User: How does a small binder hold a surface that puts acidic side chains beside greasy ones, with a loop rich in tryptophan and proline at its edge? The target is the small subunit of the NADH-dependent nitrite reductase from Pseudomonadota, and the binder is a nanobody.

Target sequence: MPARLVRIARLDQLAAGRGVAFAVAGDAIALFRVDGQTFAIADACARCGTSLARGTLRGANVACSGCDWEYDVRTGAVSGVPALRIDTFEVTVVDSVVMLAVEPGWPPNA
Starting nanobody: QVQLVESGGGLVQAEGSLRLSCLVSGDIGNLYIMGWYRQAPGKQREFVARITPFDVASYADSVRGRFTISKDNSKKTLYLQMGSLQPEDTAVYYCRLRYEESYWGQGTQVTVSS

This is the structural model for those sequences.
Amino acid sequence: MPARLVRIARLDQLAAGRGVAFAVAGDAIALFRVDGQTFAIADACARCGTSLARGTLRGANVACSGCDWEYDVRTGAVSGVPALRIDTFEVTVVDSVVMLAVEPGWPPNA
Amino acid sequence: QVQLVESGGGLVQAEGSLRLSCLVSGDIGNLYIMGWYRQAPGKQREFVARITPFDVASYADSVRGRFTISKDNSKKTLYLQMGSLQPEDTAVYYCRLRYEESYWGQGTQVTVSS
């Protein structure tokens, strides 16, 4: 089944070096713009719970403002803990609107 | 190979409580994020709760204050304590484990009657 696209933001709401948090399907998601591309990760830091959207973005890595753990916003990977990954979400930009792919079979249909 | 098995679902009256369990099998250590998701018939799947290896819990607004996620690493089991249940909580509840890829249980039905 094709993923449903859900409008979550306009591109002009995303400034370089700063994330923005949104709620999608009950989940909090942080958006970041890196080198002209938009990425989406789970917003809560896995270590301390602080919003990653409020963290400092350098390149593709966001540093949690609460505990300084760093995340690759493209993969959700934590620096120094390579097996630990927070969720990432597929993003598409259409006519300056940021769309999130929401998988209709997630979890599998019974 | 990772497998997830949910249990604890059932029929309960409104304002009642249930505790869901999810048993993890497989040799993957304990550095992974687990969560609960739910899907009612004809509705989009939604996030319920997640917990990290560092005991950071996150909840959907619709369940915050009523549901509690927890884990017991020695038993390799994830829990969801559901209180103050309402008919709107009726759904199939799925356990999820995020490692290098996502693993899902087969789901357990929760039905809340008036």
């Amino acid at each position: 089944m094709p993923a449903r696209l859900v409008r979550i933001a306009r591109l002009d709401q995303l400034a370089a070096g700063r994330g923005v948090a949104f709620a999608v399907a009950g989940d909090a998601i942080a958006l970041f713009r890196v080198d002209g591309q938009t990425f989406a990760i789970a917003d809560a830091c896995a270590r301390c719970g602080t919003s990653l959207a409020r963290g400092t973005l350098r390149g593709a890595n966001v540093a949690c403002s609460g505990c300084d753990w760093e995340y690759d916003v493209r993969t959700g990977a934590v620096s120094g803990v390579p097996a630990l990954r927070i969720d990432t979400f597929e993003v598409t930009v259409v006519d300056s609107v940021v769309m999130l792919a929401v998988e209709p079979g997630w979890p599998p249909n019974a | 190979q990772v497998q997830l098995v949910e249990s604890g679902g059932g029929l309960v009256q409104a304002e009642g409580s249930l505790r869901l369990s999810c048993l993890v099998s497989g040799d993957i250590g304990n550095l992974y994020i687990m969560g609960w998701y739910r899907q009612a018939p004809g509705k989009q799947r939604e996030f319920v709760a997640r917990i990290t290896p560092f005991d950071v819990a996150s909840y959907a607004d619709s369940v915050r204050g009523r549901f509690t996620i927890s884990k017991d690493n020695s038993k390799k089991t994830l829990y969801l304590q559901m209180g103050s249940l309402q008919p709107e909580d009726t759904a199939v509840y799925y356990c999820r484990l995020r490692y290098e890829e996502s693993y899902w249980g087969q789901g357990t039905q929760v039905t809340v009657s008036s």

What does the nanobody have to work with?

Model: Everything here, poses and outcomes alike, comes from computation; nothing has been measured. Numbering runs sequentially along each chain.

The target offers two acids, D27 and D87, next to hydrophobic L84 and I86. Around them lie the A46–C48 loop, W69, and the W106–P107 stretch. In the starting model, the nanobody's R50, R96 and R98 form salt bridges with the acids. Its I33 covers L84 and I86, F54 lies against R47 and W69, and framework residues Y37, R45 and W104 meet W106. This design is the first incumbent, and a change is carried forward only if it replaces the incumbent.

User: Start with I33E, in CDR1. What does an acid do there?

Model: Predicted binding is weaker, so I33 stays. I33 rests on the target's L84 and I86, whereas E33 sits near the target's D87. The likely reason is that a hydrophobic contact gives way to two negative charges close together.

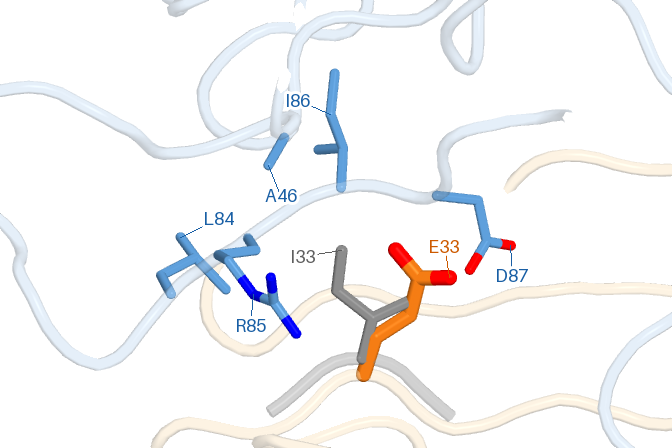
I33E, with the old side chain in gray, the new one in orange and target residues A46, L84, R85, I86 and D87 in blue. Each close-up shows one of several predicted models, with close polar atoms joined by dashes; only those that persist from model to model count as bonds in the text.

User: Next is F54T in CDR2, a small polar residue in place of an aromatic ring.

Model: The variant is predicted to bind worse, and F54 is kept. F54 lies against the target's R47 and W69. T54 instead hydrogen-bonds to the backbone of A46 and R47, while R50 loses its salt bridge with D87 and V56 its contact with A46. The new hydrogen bonds probably don't make up for the lost aromatic surface.

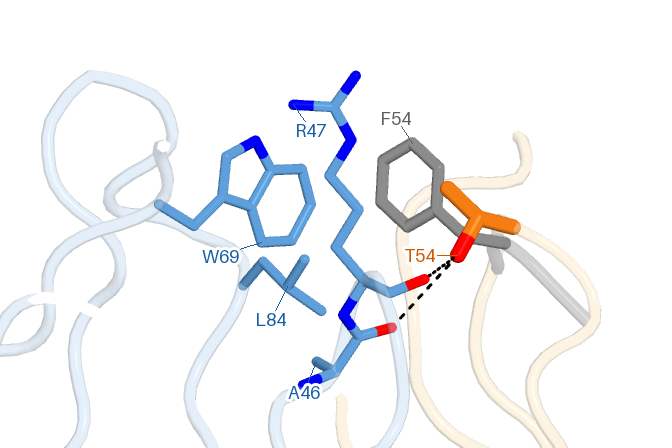
F54T beside target residues A46, R47, W69 and L84.

User: In CDR3, R98E reverses a charge. How does that go?

Model: It is predicted to bind worse than the incumbent, which stands. R98 packs on the target's R85 and forms a salt bridge with D87; E98 leaves a negative charge near that same aspartate. Repulsion in place of attraction is the likely cause.

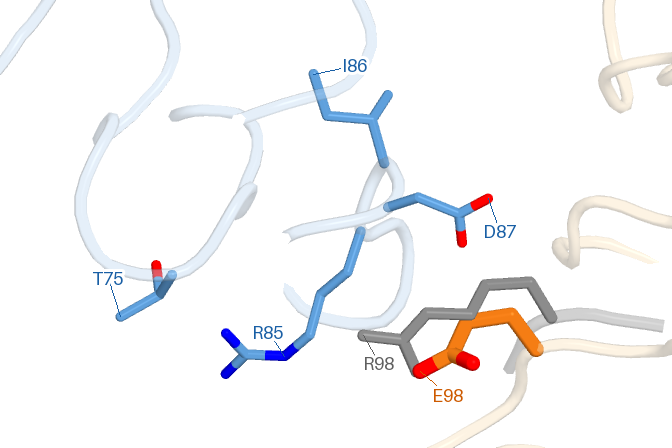
R98E beside target residues T75, R85, I86 and D87.

User: R50E makes the same reversal in CDR2. Is the effect similar?

Model: It is larger: predicted binding is much weaker, and R50 remains. R50 bridges both target acids, D27 and D87. With E50 the model finds no pose it can trust, so there are no new contacts to read. A negative charge facing two others is a plausible explanation.

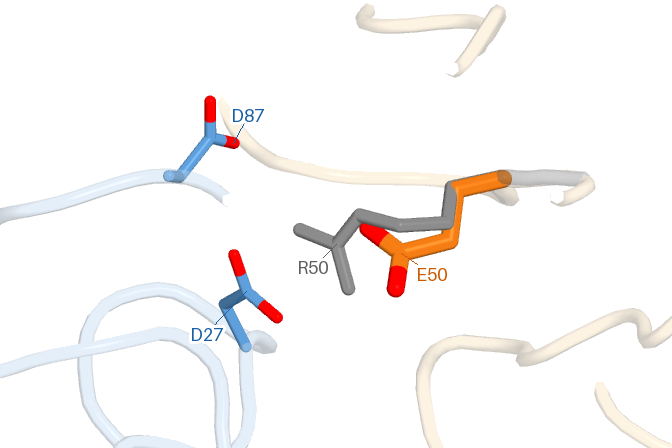
R50E laid onto the earlier design's pose, beside target residues D27 and D87.

User: What about E100S, which takes a charge out of CDR3?

Model: Predicted binding is stronger, and S100 is carried forward in a new incumbent. E100 makes no lasting contact with the target, and S100 only grazes A83. Elsewhere, R45 gains a backbone-to-backbone hydrogen bond with W106 but no longer packs on it, W104 reaches A110, and R50 keeps D27 but loses D87. These mixed shifts don't settle the matter; having one less negative charge near an acidic surface may help.

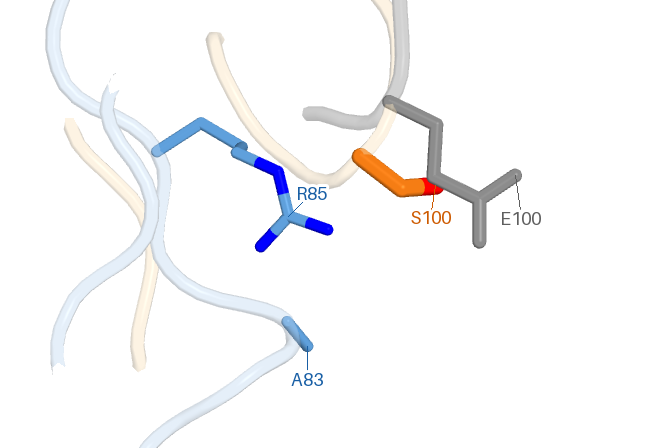
E100S beside target residues A83 and R85.

User: On that background, V56M puts a longer hydrophobic side chain in CDR2. Does the extra length matter?

Model: Hardly: it is predicted to bind about as well as the incumbent, and V56 stays. V56 touches the target's A46, R47 and C48; M56 trades A46 for G49. F54 loses R47 while E46 gains A25. One hydrophobic side chain has replaced another, which may be why little changes.

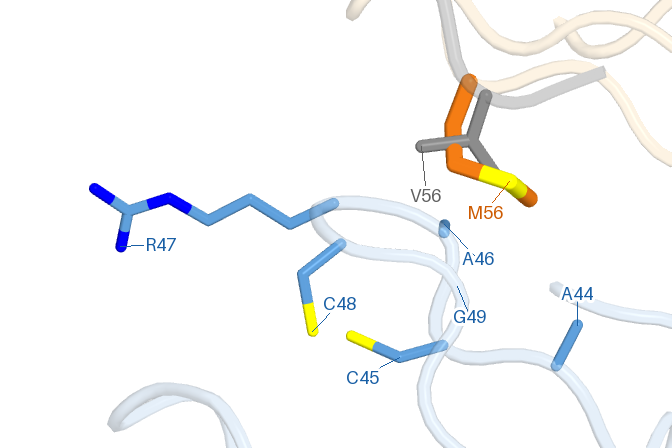
V56M beside target residues A44, C45, A46, R47, C48 and G49.

User: And R98W, a large aromatic in place of the arginine?

Model: Predicted binding is much weaker, and the change is dropped. R98 has a salt bridge with the target's D87. W98 packs on R85 and hydrogen-bonds to its backbone, but has no link to D87. Y37 also loses W106, and R45 loses its hydrogen bonds there. A bulky, uncharged ring seems a poor substitute beside an acid.

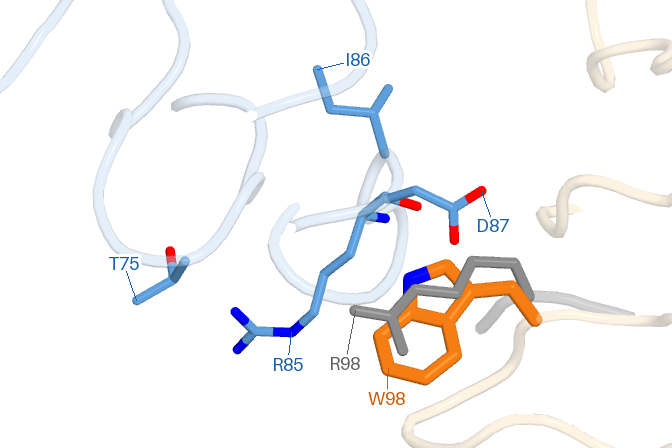
R98W beside target residues T75, R85, I86 and D87.

User: Back to position 50. R50T is neutral rather than negative. Is that enough?

Model: No, it is predicted to bind much worse, and R50 stays. In this incumbent R50 bridges the target's D27, while T50 makes no lasting contact. R45 and W104 now pack on W106, but R45 gives up its hydrogen bonds there and Y37 leaves P107. The missing positive charge is the likeliest culprit.

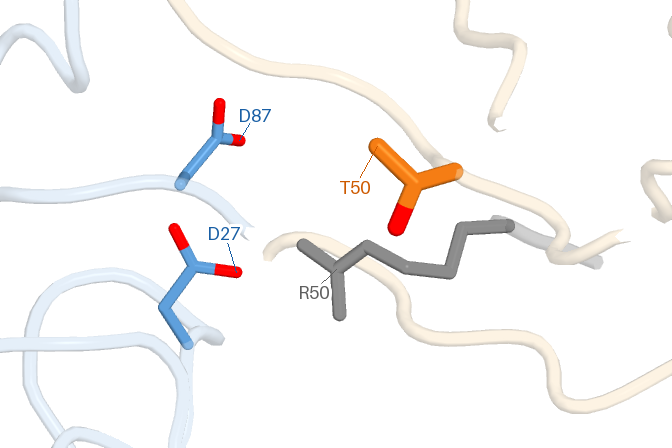
R50T beside target residues D27 and D87.

User: R50N is also neutral, but more polar. Could it still serve the aspartate?

Model: Predicted binding is again much weaker, so R50 holds its place. N50 finds no steady partner on the target, and the salt bridge with D27 is gone. Y37 loses W106, and R45 swaps its hydrogen bonds there for packing. Polarity without positive charge appears insufficient.

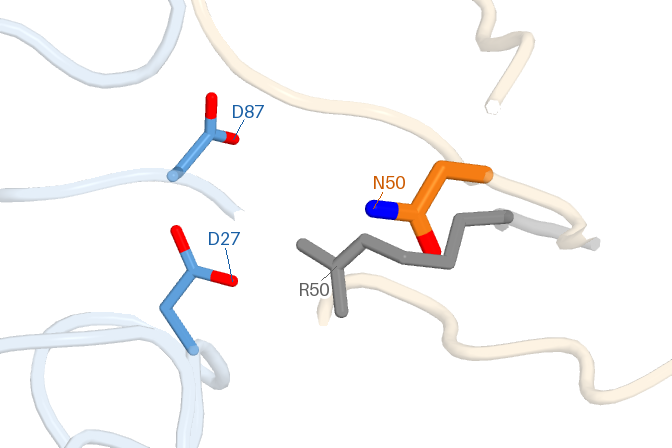
R50N beside target residues D27 and D87.

User: I33Y returns to CDR1 with an aromatic residue. Does a bigger surface help?

Model: It is predicted to bind much worse, and I33 is retained. I33 covers the target's L84 and I86; Y33 keeps I86 but exchanges L84 for D87. R50 regains D87, yet Y37 and W104 both lose P107. The larger, partly polar ring probably fits this greasy spot less well.

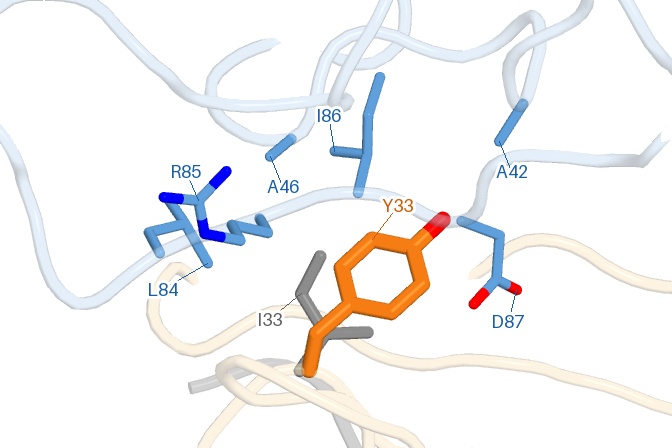
I33Y beside target residues A42, A46, L84, R85, I86 and D87.

User: L31R, also in CDR1, adds a positive charge. With acids nearby, what happens?

Model: Predicted binding is much weaker, and L31 stays. L31 only brushes the target's V81 and L84, and R31 does little more, adding a light touch on A83. R50 gains D87, but R45 loses its hydrogen bonds with W106. The contacts don't explain so large a drop, though a charge beside hydrophobic neighbours may be costly.

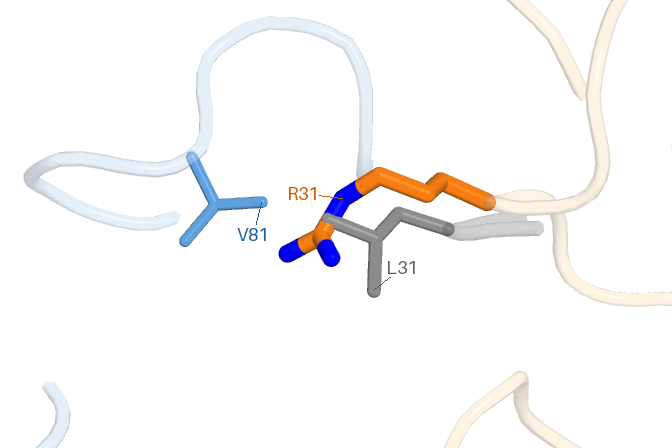
L31R beside target residue V81.

User: V56P brings proline into CDR2. What does that do?

Model: The variant is predicted to bind much worse, and V56 is kept. V56 touches the target's A46, R47 and C48, but the model gives no reliable placement for P56. Proline's ring restricts the backbone, which may disturb the loop.

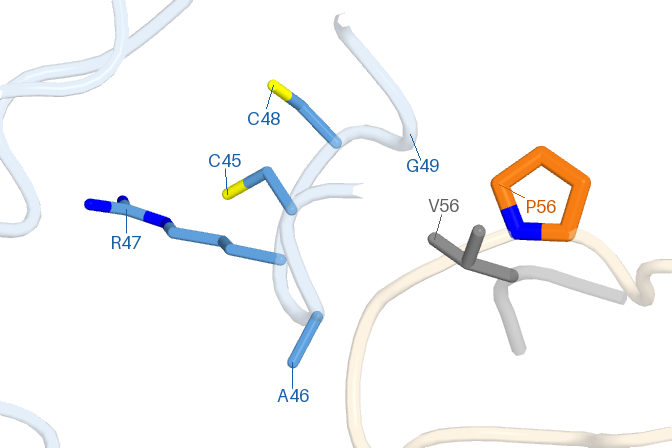
V56P laid onto the earlier design's pose, beside target residues C45, A46, R47, C48 and G49.

User: V56I is a gentler change, adding one carbon. Is it neutral, like methionine?

Model: Not quite: predicted binding is weaker, and V56 remains. I56 touches the target's R47, C48 and G49, just as M56 does, so local contacts can't explain the difference. Elsewhere, W104 loses A110 and R45 its backbone hydrogen bond with W106, although R50 regains D87. The cause stays open.

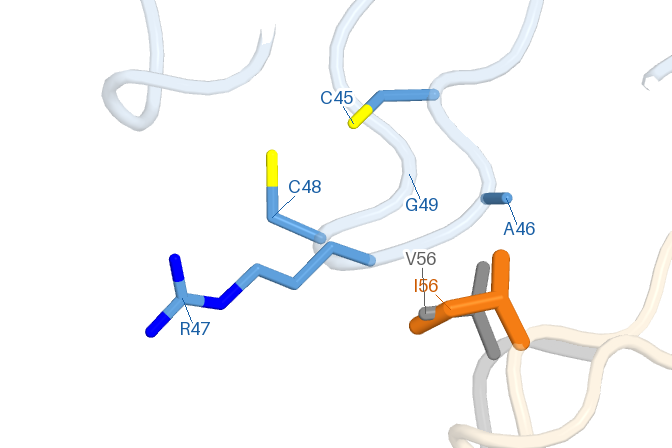
V56I beside target residues C45, A46, R47, C48 and G49.

User: Then V56S, smaller and polar, at the same position?

Model: It is predicted to bind about as well as the incumbent, so V56 is not replaced. S56 keeps only C48 on the target. I33 loses I86 and P53 loses L84, while R98 gains a hydrogen bond to the backbone of R85. That gain may offset some of the losses.

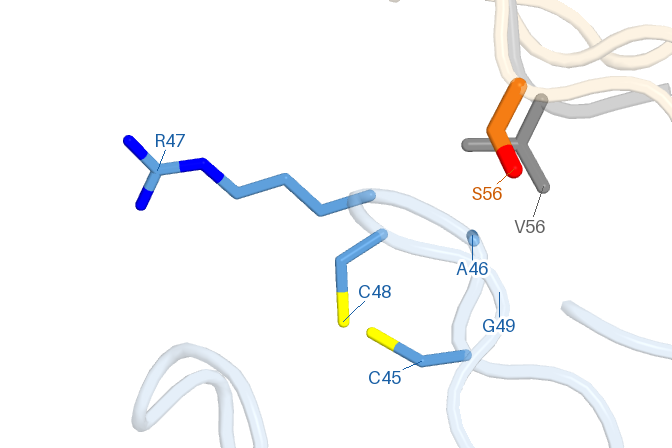
V56S beside target residues C45, A46, R47, C48 and G49.

User: R96N takes a charge from CDR3. Can asparagine stand in?

Model: Predicted binding is weaker, and R96 stays. R96 has a salt bridge with the target's D87 and packs on P107; N96 holds neither. R50 picks up D87, but R45 loses its hydrogen bonds with W106. Losing a charged partner for the aspartate is the probable reason.

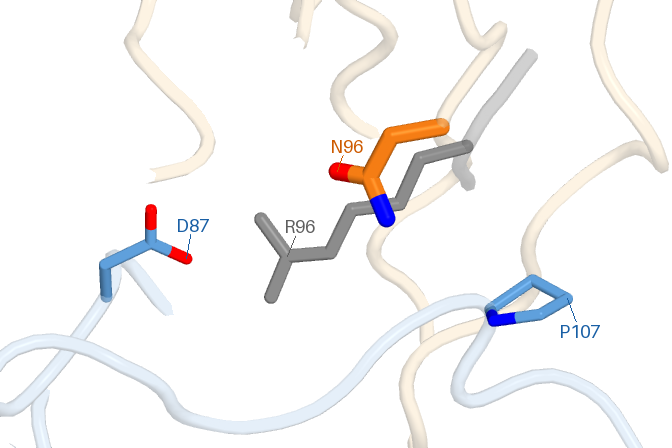
R96N beside target residues D87 and P107.

User: And R98Q, which is neutral but still polar?

Model: This one is predicted to bind better, and Q98 joins S100 in a new incumbent. R98's salt bridge with the target's D87 becomes a hydrogen bond, and Q98 also hydrogen-bonds to the backbone of R85. S102 now packs on A110. Glutamine probably works because it stays polar enough to serve both partners.

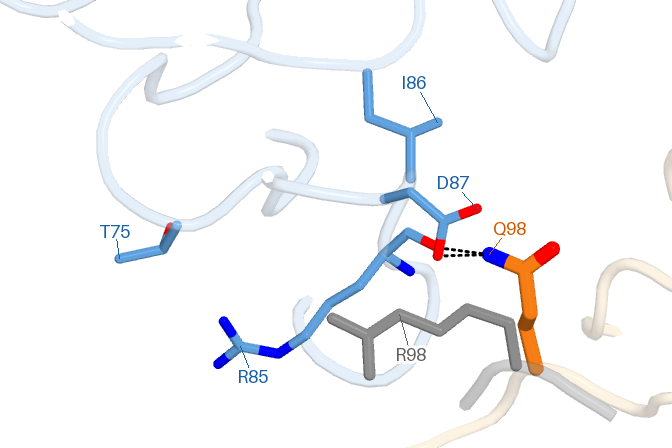
R98Q beside target residues T75, R85, I86 and D87.

User: Where does that leave the design?

Model: R98Q closes the series, and the overall best is the start plus E100S and R98Q. It is predicted to bind much better than the start, with a confidently modelled interface in which R50 bridges both D27 and D87.

Final nanobody: QVQLVESGGGLVQAEGSLRLSCLVSGDIGNLYIMGWYRQAPGKQREFVARITPFDVASYADSVRGRFTISKDNSKKTLYLQMGSLQPEDTAVYYCRLQYSESYWGQGTQVTVSS

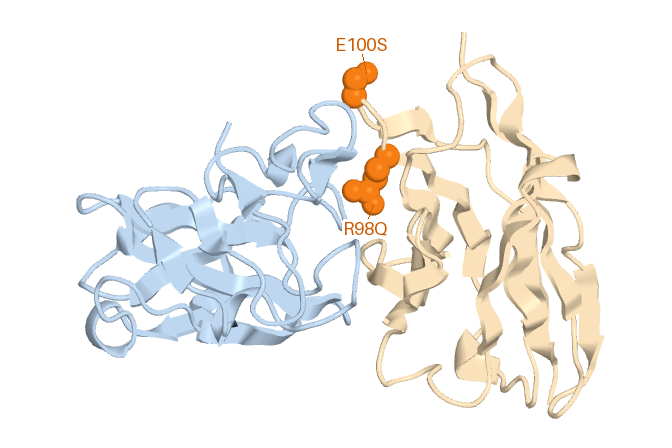
The whole final complex, with the target in pale blue, the nanobody in pale orange and the changed side chains as orange spheres.

User: So what does this target want from a binder?

Model: The predictions favor positive charge opposite the acids, above all at position 50, where glutamate, threonine and asparagine are all much weaker than arginine. R96 also beats asparagine. Position 98 is different: glutamine does better than arginine, while glutamate and tryptophan do worse, so a neutral polar side chain that reaches both D87 and the R85 backbone looks best.

Over L84 and I86, they favor isoleucine at 33 over glutamate or tyrosine. Leucine at 31 beats arginine, for reasons less clear. At 54, an aromatic ring against R47 and W69 beats threonine. Position 56 accepts valine, methionine or serine about equally, but isoleucine is weaker and proline much weaker, so size alone is no guide.

At position 100, serine is preferred to glutamate. Framework residues Y37, R45 and W104 meet the W106–P107 stretch throughout the final model, but no round changes them, so their importance is only inferred. What to avoid, on these predictions, is negative charge near D27 and D87, loss of the arginine at 50, and proline at 56.